Interviewer: The target is the extracellular endo-alpha-(1->5)-L-arabinanase C-terminal domain-containing protein from Bacteroidota: MKHLIAVLLLFGCLSTYAQSGIDGDWKGTRETPNGTMEINYTFKVEGTTLTGIWKTQFGERKIENGKVDGKKFSYTVSFNEMTINNTGELVSDDEIVTKNERGEMKLARVKKEN

The starting nanobody, numbered sequentially along its chain, is: QVQLVESGGGLVQAGGSLRLSCAASGSTSGILFMGWYRQAPGKQRELVAAITSDGSTNYGDFVKGRFTISRGNAKNTVYLQMNSLSVEDTAVYYCAALANTPWLGLEPYWGQGTQVTVSS

Designer: Every structure and binding effect discussed here is computed rather than measured.

Interviewer: The first candidate combines F33Y, N58A and N100Y. Binder F33 in CDR1 rests against target W54, F58, G59 and F79; binder N58 in CDR2 grazes target F58 and G59; binder N100 in CDR3 meets target M82 and I84. Which way would binding move?

Designer: Downward, the prediction says. No reliable pose emerges, and I can't single out one substitution.

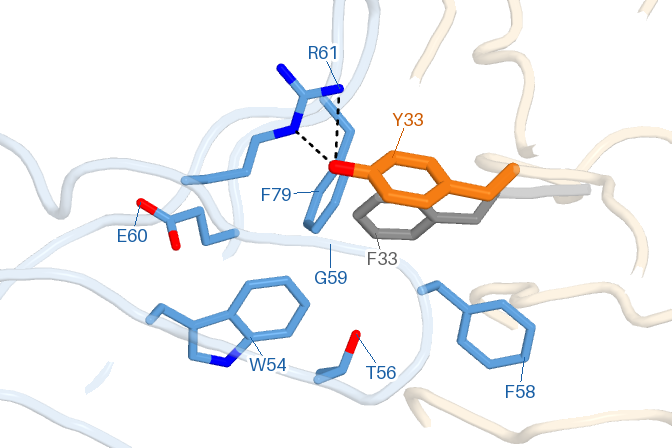
F33Y near target W54, F58 and F79, with the old side chain gray, the new one orange and target residues blue. These views use one predicted model apiece and draw its polar contacts as dashes; a bond that most other predictions lack is treated as absent in the text.

Interviewer: Is F33A alone, at that same aromatic patch, enhancing, neutral or detrimental?

Designer: Detrimental to predicted affinity. The pose is uncertain, but alanine probably leaves a gap where the ring sat.

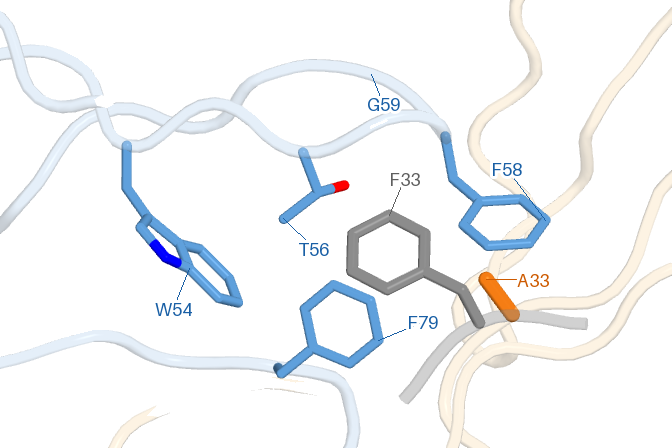
F33A beside target W54, F58 and F79.

Interviewer: Take G30I, L32F and D54Q. In CDR1, G30 skims target M82 and L32 contacts target F79 and M82; in CDR2, D54 forms a salt bridge with target R61. Tighter or looser?

Designer: Looser, as modelled, with no dependable structure. Added bulk or lost charge could be responsible.

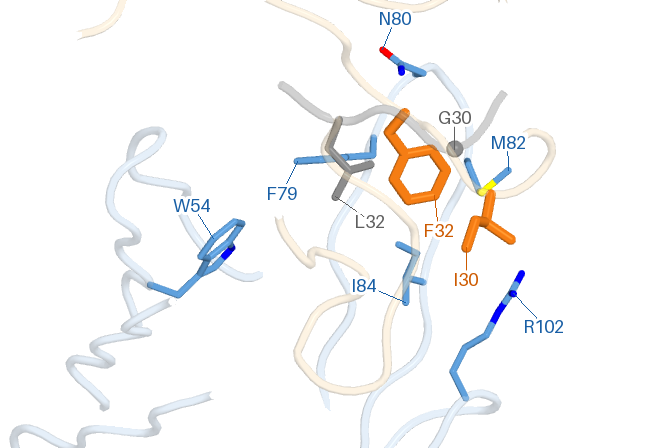
L32F and G30I near target F79 and M82.

Interviewer: D54N changes only that partner of target R61. What direction does binding take?

Designer: Steeply downward in the prediction. The geometry is unresolved, but asparagine is about aspartate's size, which points to the missing charge.

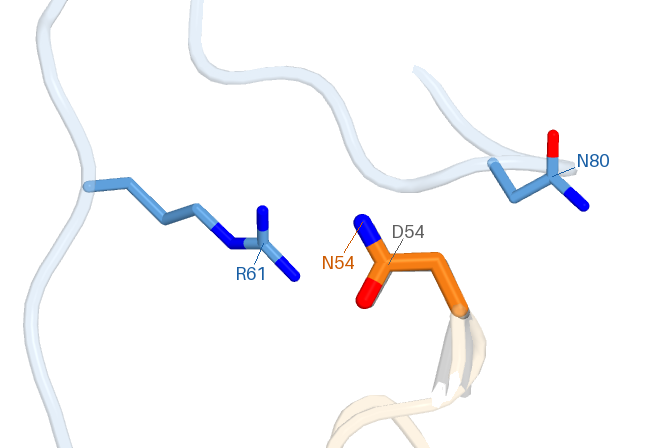
D54N, overlaid on the earlier pose, near target R61 and N80.

Interviewer: In CDR3, L98 touches target M37, T56 and F58. Binder L106 contacts target M37 and W54, with a backbone hydrogen bond to R30. Binder E107 meets target T32 and hydrogen-bonds to N34. Do L98M, L106W and E107L together do anything?

Designer: Yes, they greatly weaken predicted binding. Without a trustworthy pose, I can only suggest crowding by tryptophan or the loss of glutamate's hydrogen bond.

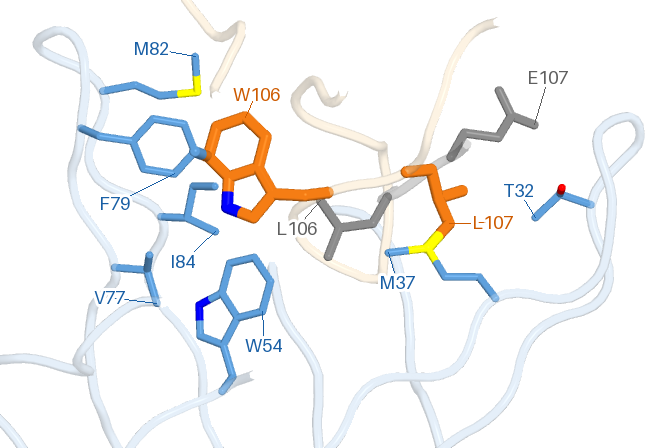
L106W and E107L near target T32, M37 and W54.

Interviewer: Another candidate changes two of those positions with L106E and E107D, and adds S56Y in CDR2, where serine just reaches target R61. Does it undermine the running best?

Designer: Yes, severely, by prediction, and its placement is unclear. A charge against the target's nonpolar M37 and W54 may be costly, though that change isn't isolated.

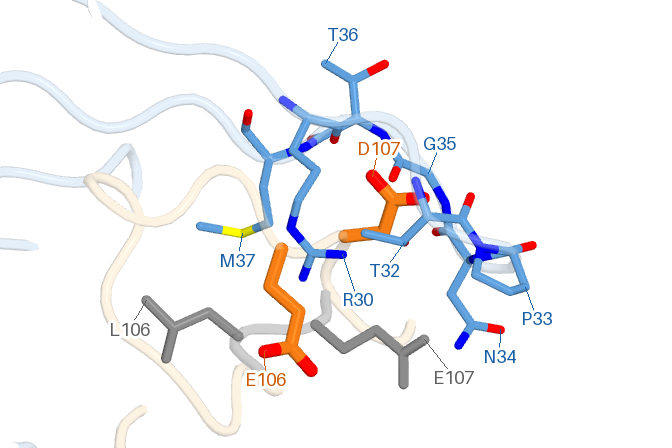
L106E and E107D, overlaid on the earlier pose, near target R30, N34 and M37.

Interviewer: Suppose the running best acquires only D54Q, at the salt bridge to target R61. Where would binding go?

Designer: Far downward, as computed, with no settled pose. Both neutral amides fare badly, so the charge probably matters. Why the earlier triple containing D54Q suffers less is unexplained.

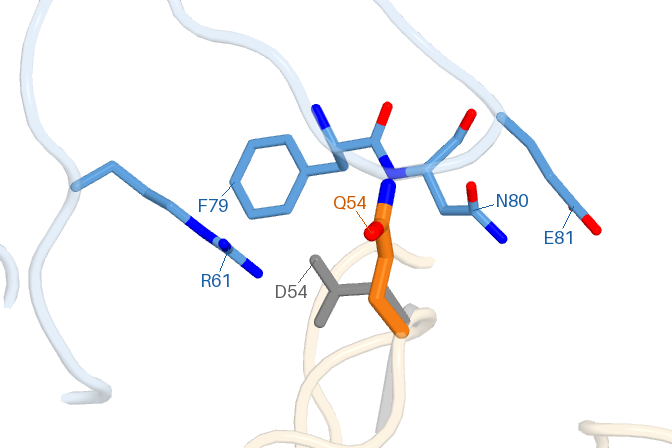
D54Q, overlaid on the earlier pose, near target R61, F79 and N80.

Interviewer: How would you classify A50W, in CDR2, where alanine lightly brushes target F58?

Designer: Strongly detrimental in the prediction. The model can't place the binder reliably; there is probably too little room for tryptophan.

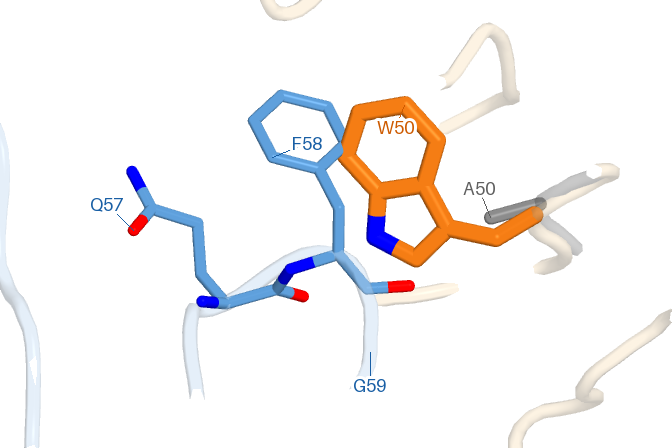
A50W, overlaid on the earlier pose, beside target Q57, F58 and G59.

Interviewer: L32F alone replaces the leucine lying against target F79 and M82. Tighter or looser?

Designer: Predicted to be looser. The arrangement is uncertain, but a rigid ring may fit less well than the smaller leucine.

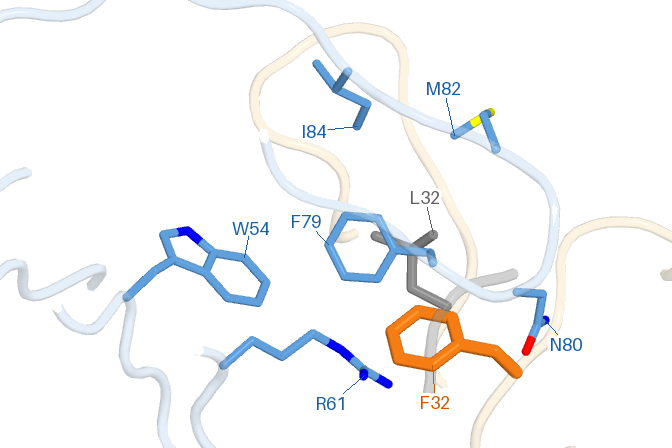
L32F near target F79 and M82.

Interviewer: L98I reshapes the side chain touching target M37, T56 and F58. Is there a shift either way?

Designer: Essentially none is predicted, so leucine stays. Isoleucine keeps target M37 and F58 but loses T56. Binder L47 gains contact with target F58, binder N58 hydrogen-bonds to that residue's backbone, and binder L106 reaches target I39, while binder Y37 loses its packing against target Q57. These changes may cancel out.

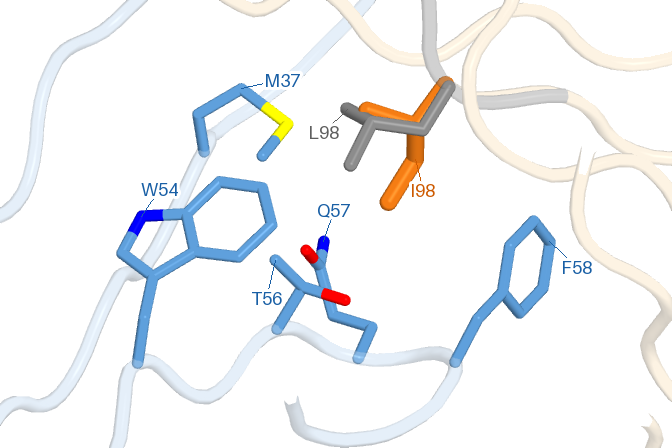
L98I among target M37, T56 and F58.

Interviewer: Does N100Y alone, where asparagine meets target M82 and I84, do anything?

Designer: Not really; it is modelled as neutral and isn't kept. Tyrosine holds both contacts and adds target R102. Binder P108 gains target N34, but binder L32 loses target M82, perhaps offsetting the gains.

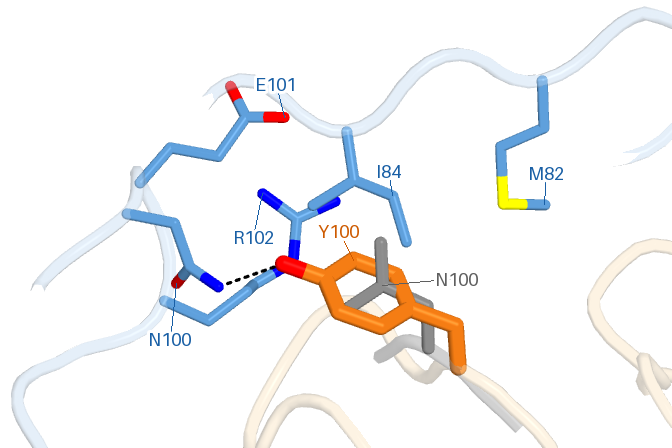
Binder N100Y near target M82, I84 and R102.

Interviewer: Now F33Y at the aromatic patch comes with L104V and P108V in CDR3. Binder L104 touches target P33 and makes a backbone hydrogen bond to R30; binder P108 lies against target G35 and M37. Does this undermine the running best?

Designer: Yes, expected binding falls sharply. There is no credible pose to show why.

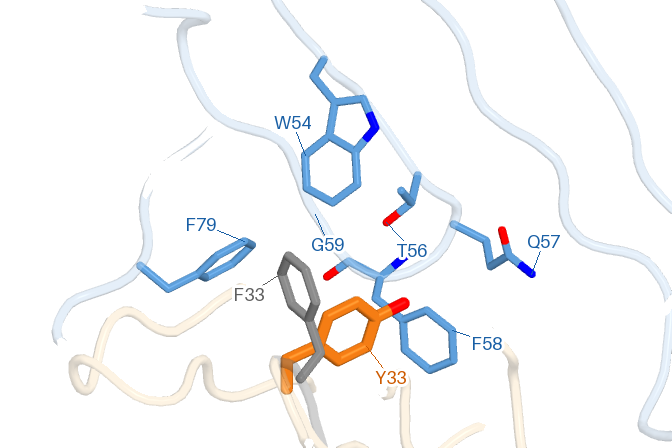
F33Y, overlaid on the earlier pose, near target W54, F58 and F79.

Interviewer: If the running best takes T52E, in CDR2, where threonine grazes target R61, which way would binding move?

Designer: Downward, the model suggests, leaving the pose in doubt. A nearby arginine doesn't guarantee a salt bridge: glutamate here might crowd the site or repel binder D54.

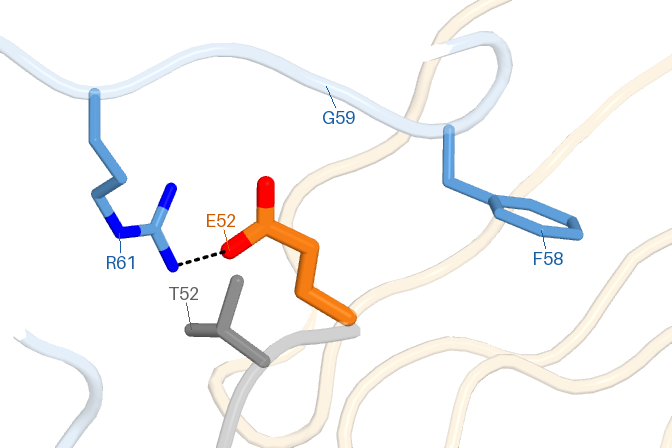
T52E near target F58, G59 and R61.

Interviewer: How do you classify F33Y with P102V and Y109N? Binder F33 sits on the aromatic patch; in CDR3, P102 skims target R102 and Y109 leans on target N34.

Designer: Detrimental, as computed. With no firm structure, contacts can't apportion the loss. The starting design is still the running best.

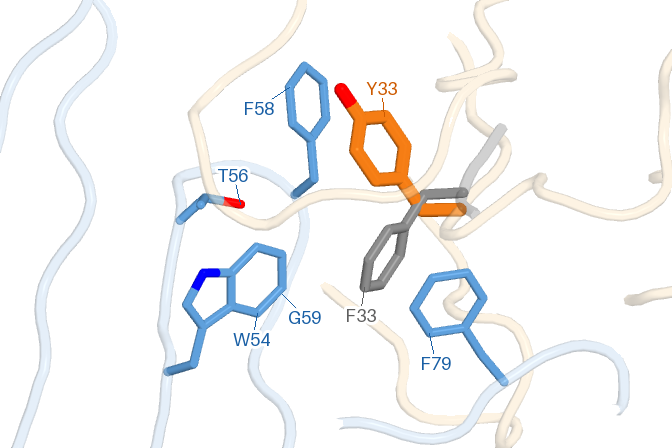
F33Y beside target W54, T56, F58 and F79.

Interviewer: L104R replaces the leucine that touches target P33 and bonds through its backbone to target R30. Tighter or looser?

Designer: Tighter, by prediction, and it becomes the running best. Arginine keeps both interactions, so the contacts don't explain the gain. Its long stem may substitute for leucine while its tip better suits water.

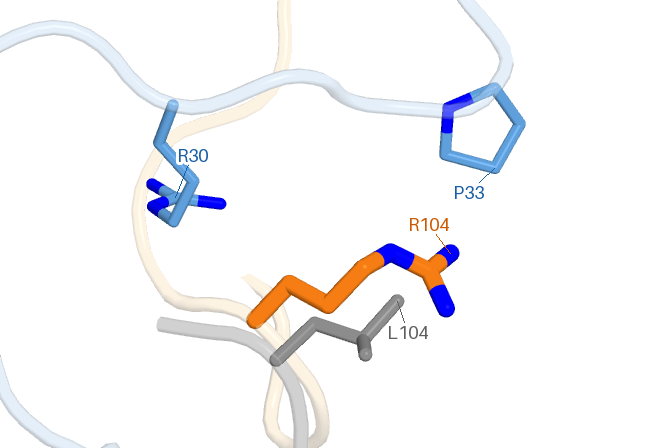
L104R beside target R30 and P33.

Interviewer: On that background, S56E replaces the serine at the fringe of target R61. What direction does binding take?

Designer: Upward in the prediction, and it is carried forward. Glutamate forms a salt bridge with target R61, and binder T52 gains contact with target F79. Position 56 probably offers an acid a better approach to the arginine than position 52 does.

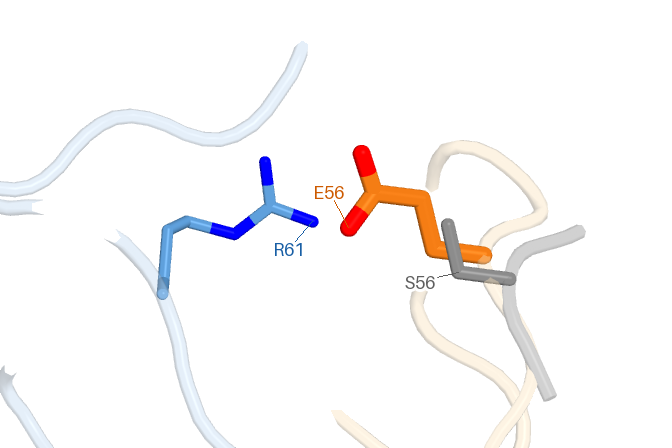
S56E beside target R61.

Interviewer: Consider F33Y, T52S and P108V. In the running best, F33 contacts target W54, F58, G59 and F79, and binder T52 touches target F79. Binder P108 now meets target T32, N34 and G35, with a backbone hydrogen bond to N34. Does the trio do anything?

Designer: Yes, it strengthens predicted binding, and all three are kept. Tyrosine retains the old contacts except target W54, serine still touches target F79, and valine shifts to target F58, which binder Y37 no longer contacts. No substitution can take sole credit. F33Y and P108V also appear together in a much poorer candidate, so their effect probably depends on the surrounding sequence.

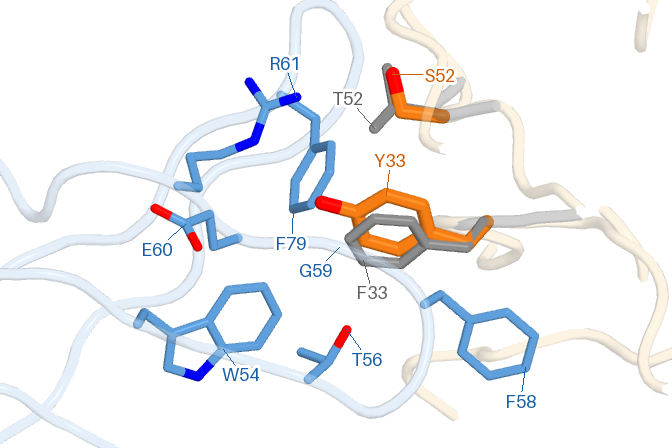
F33Y and T52S near target F58, G59, R61 and F79.

Interviewer: Binder N100 now makes a backbone hydrogen bond to target R102. Does N100D undermine the running best?

Designer: No, it keeps pace in the prediction, but isn't adopted. Aspartate forms a salt bridge with target R102, while binder L98 loses target M37. That loss, or the cost of stripping water from the charges, may absorb the benefit.

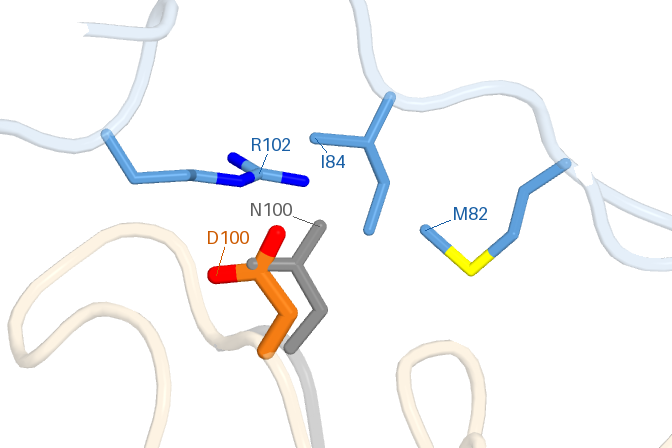
Binder N100D near target M82, I84 and R102.

Interviewer: Binder L106 now lies against target M37, I39 and W54, with its backbone bonded to target R30. Where would L106V move binding?

Designer: Probably nowhere; the prediction stays flat, and leucine remains. Valine keeps the backbone bond and target M37 but loses I39 and W54, and binder L98 also loses target M37. Leucine's extra reach seems dispensable here.

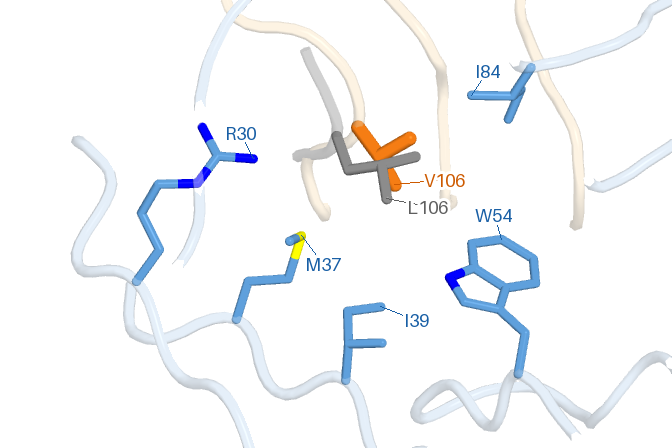
L106V near target R30, M37, I39 and W54.

Interviewer: Which design is best overall?

Designer: The one carrying F33Y, T52S, S56E, L104R and P108V. It is predicted to bind far better than the start, with a confidently modelled interface.

Its sequence is: QVQLVESGGGLVQAGGSLRLSCAASGSTSGILYMGWYRQAPGKQRELVAAISSDGETNYGDFVKGRFTISRGNAKNTVYLQMNSLSVEDTAVYYCAALANTPWRGLEVYWGQGTQVTVSS

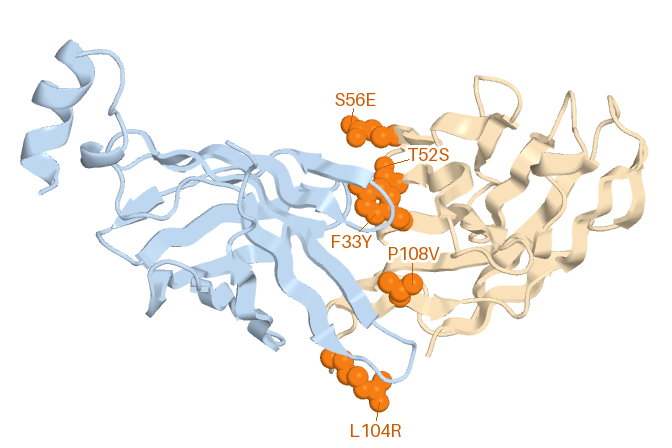
The whole final complex, with the target pale blue, the binder pale orange and side chains that differ from the start as orange spheres.

Interviewer: What does this target want from a binder?

Designer: The predictions favor acids at binder positions 54 and 56, both paired with target R61. They also favor close packing around two target rings: binder Y33, A50, A96, L98 and V108 against F58, and binder L32, Y33 and S52 against F79. Binder Y37 and N58 add hydrogen bonds to the target's backbone.

In CDR3, the backbone at positions 104 and 106 bonds to target R30, and at 100 and 101 to target R102. Arginine is preferred to leucine at 104, aliphatic side chains suit 98 and 106, and position 100 tolerates varied chemistry.

The predictions argue against neutralizing binder D54, shrinking position 33 to alanine, putting glutamate at 52, or placing bulky aromatics at 32 or 50.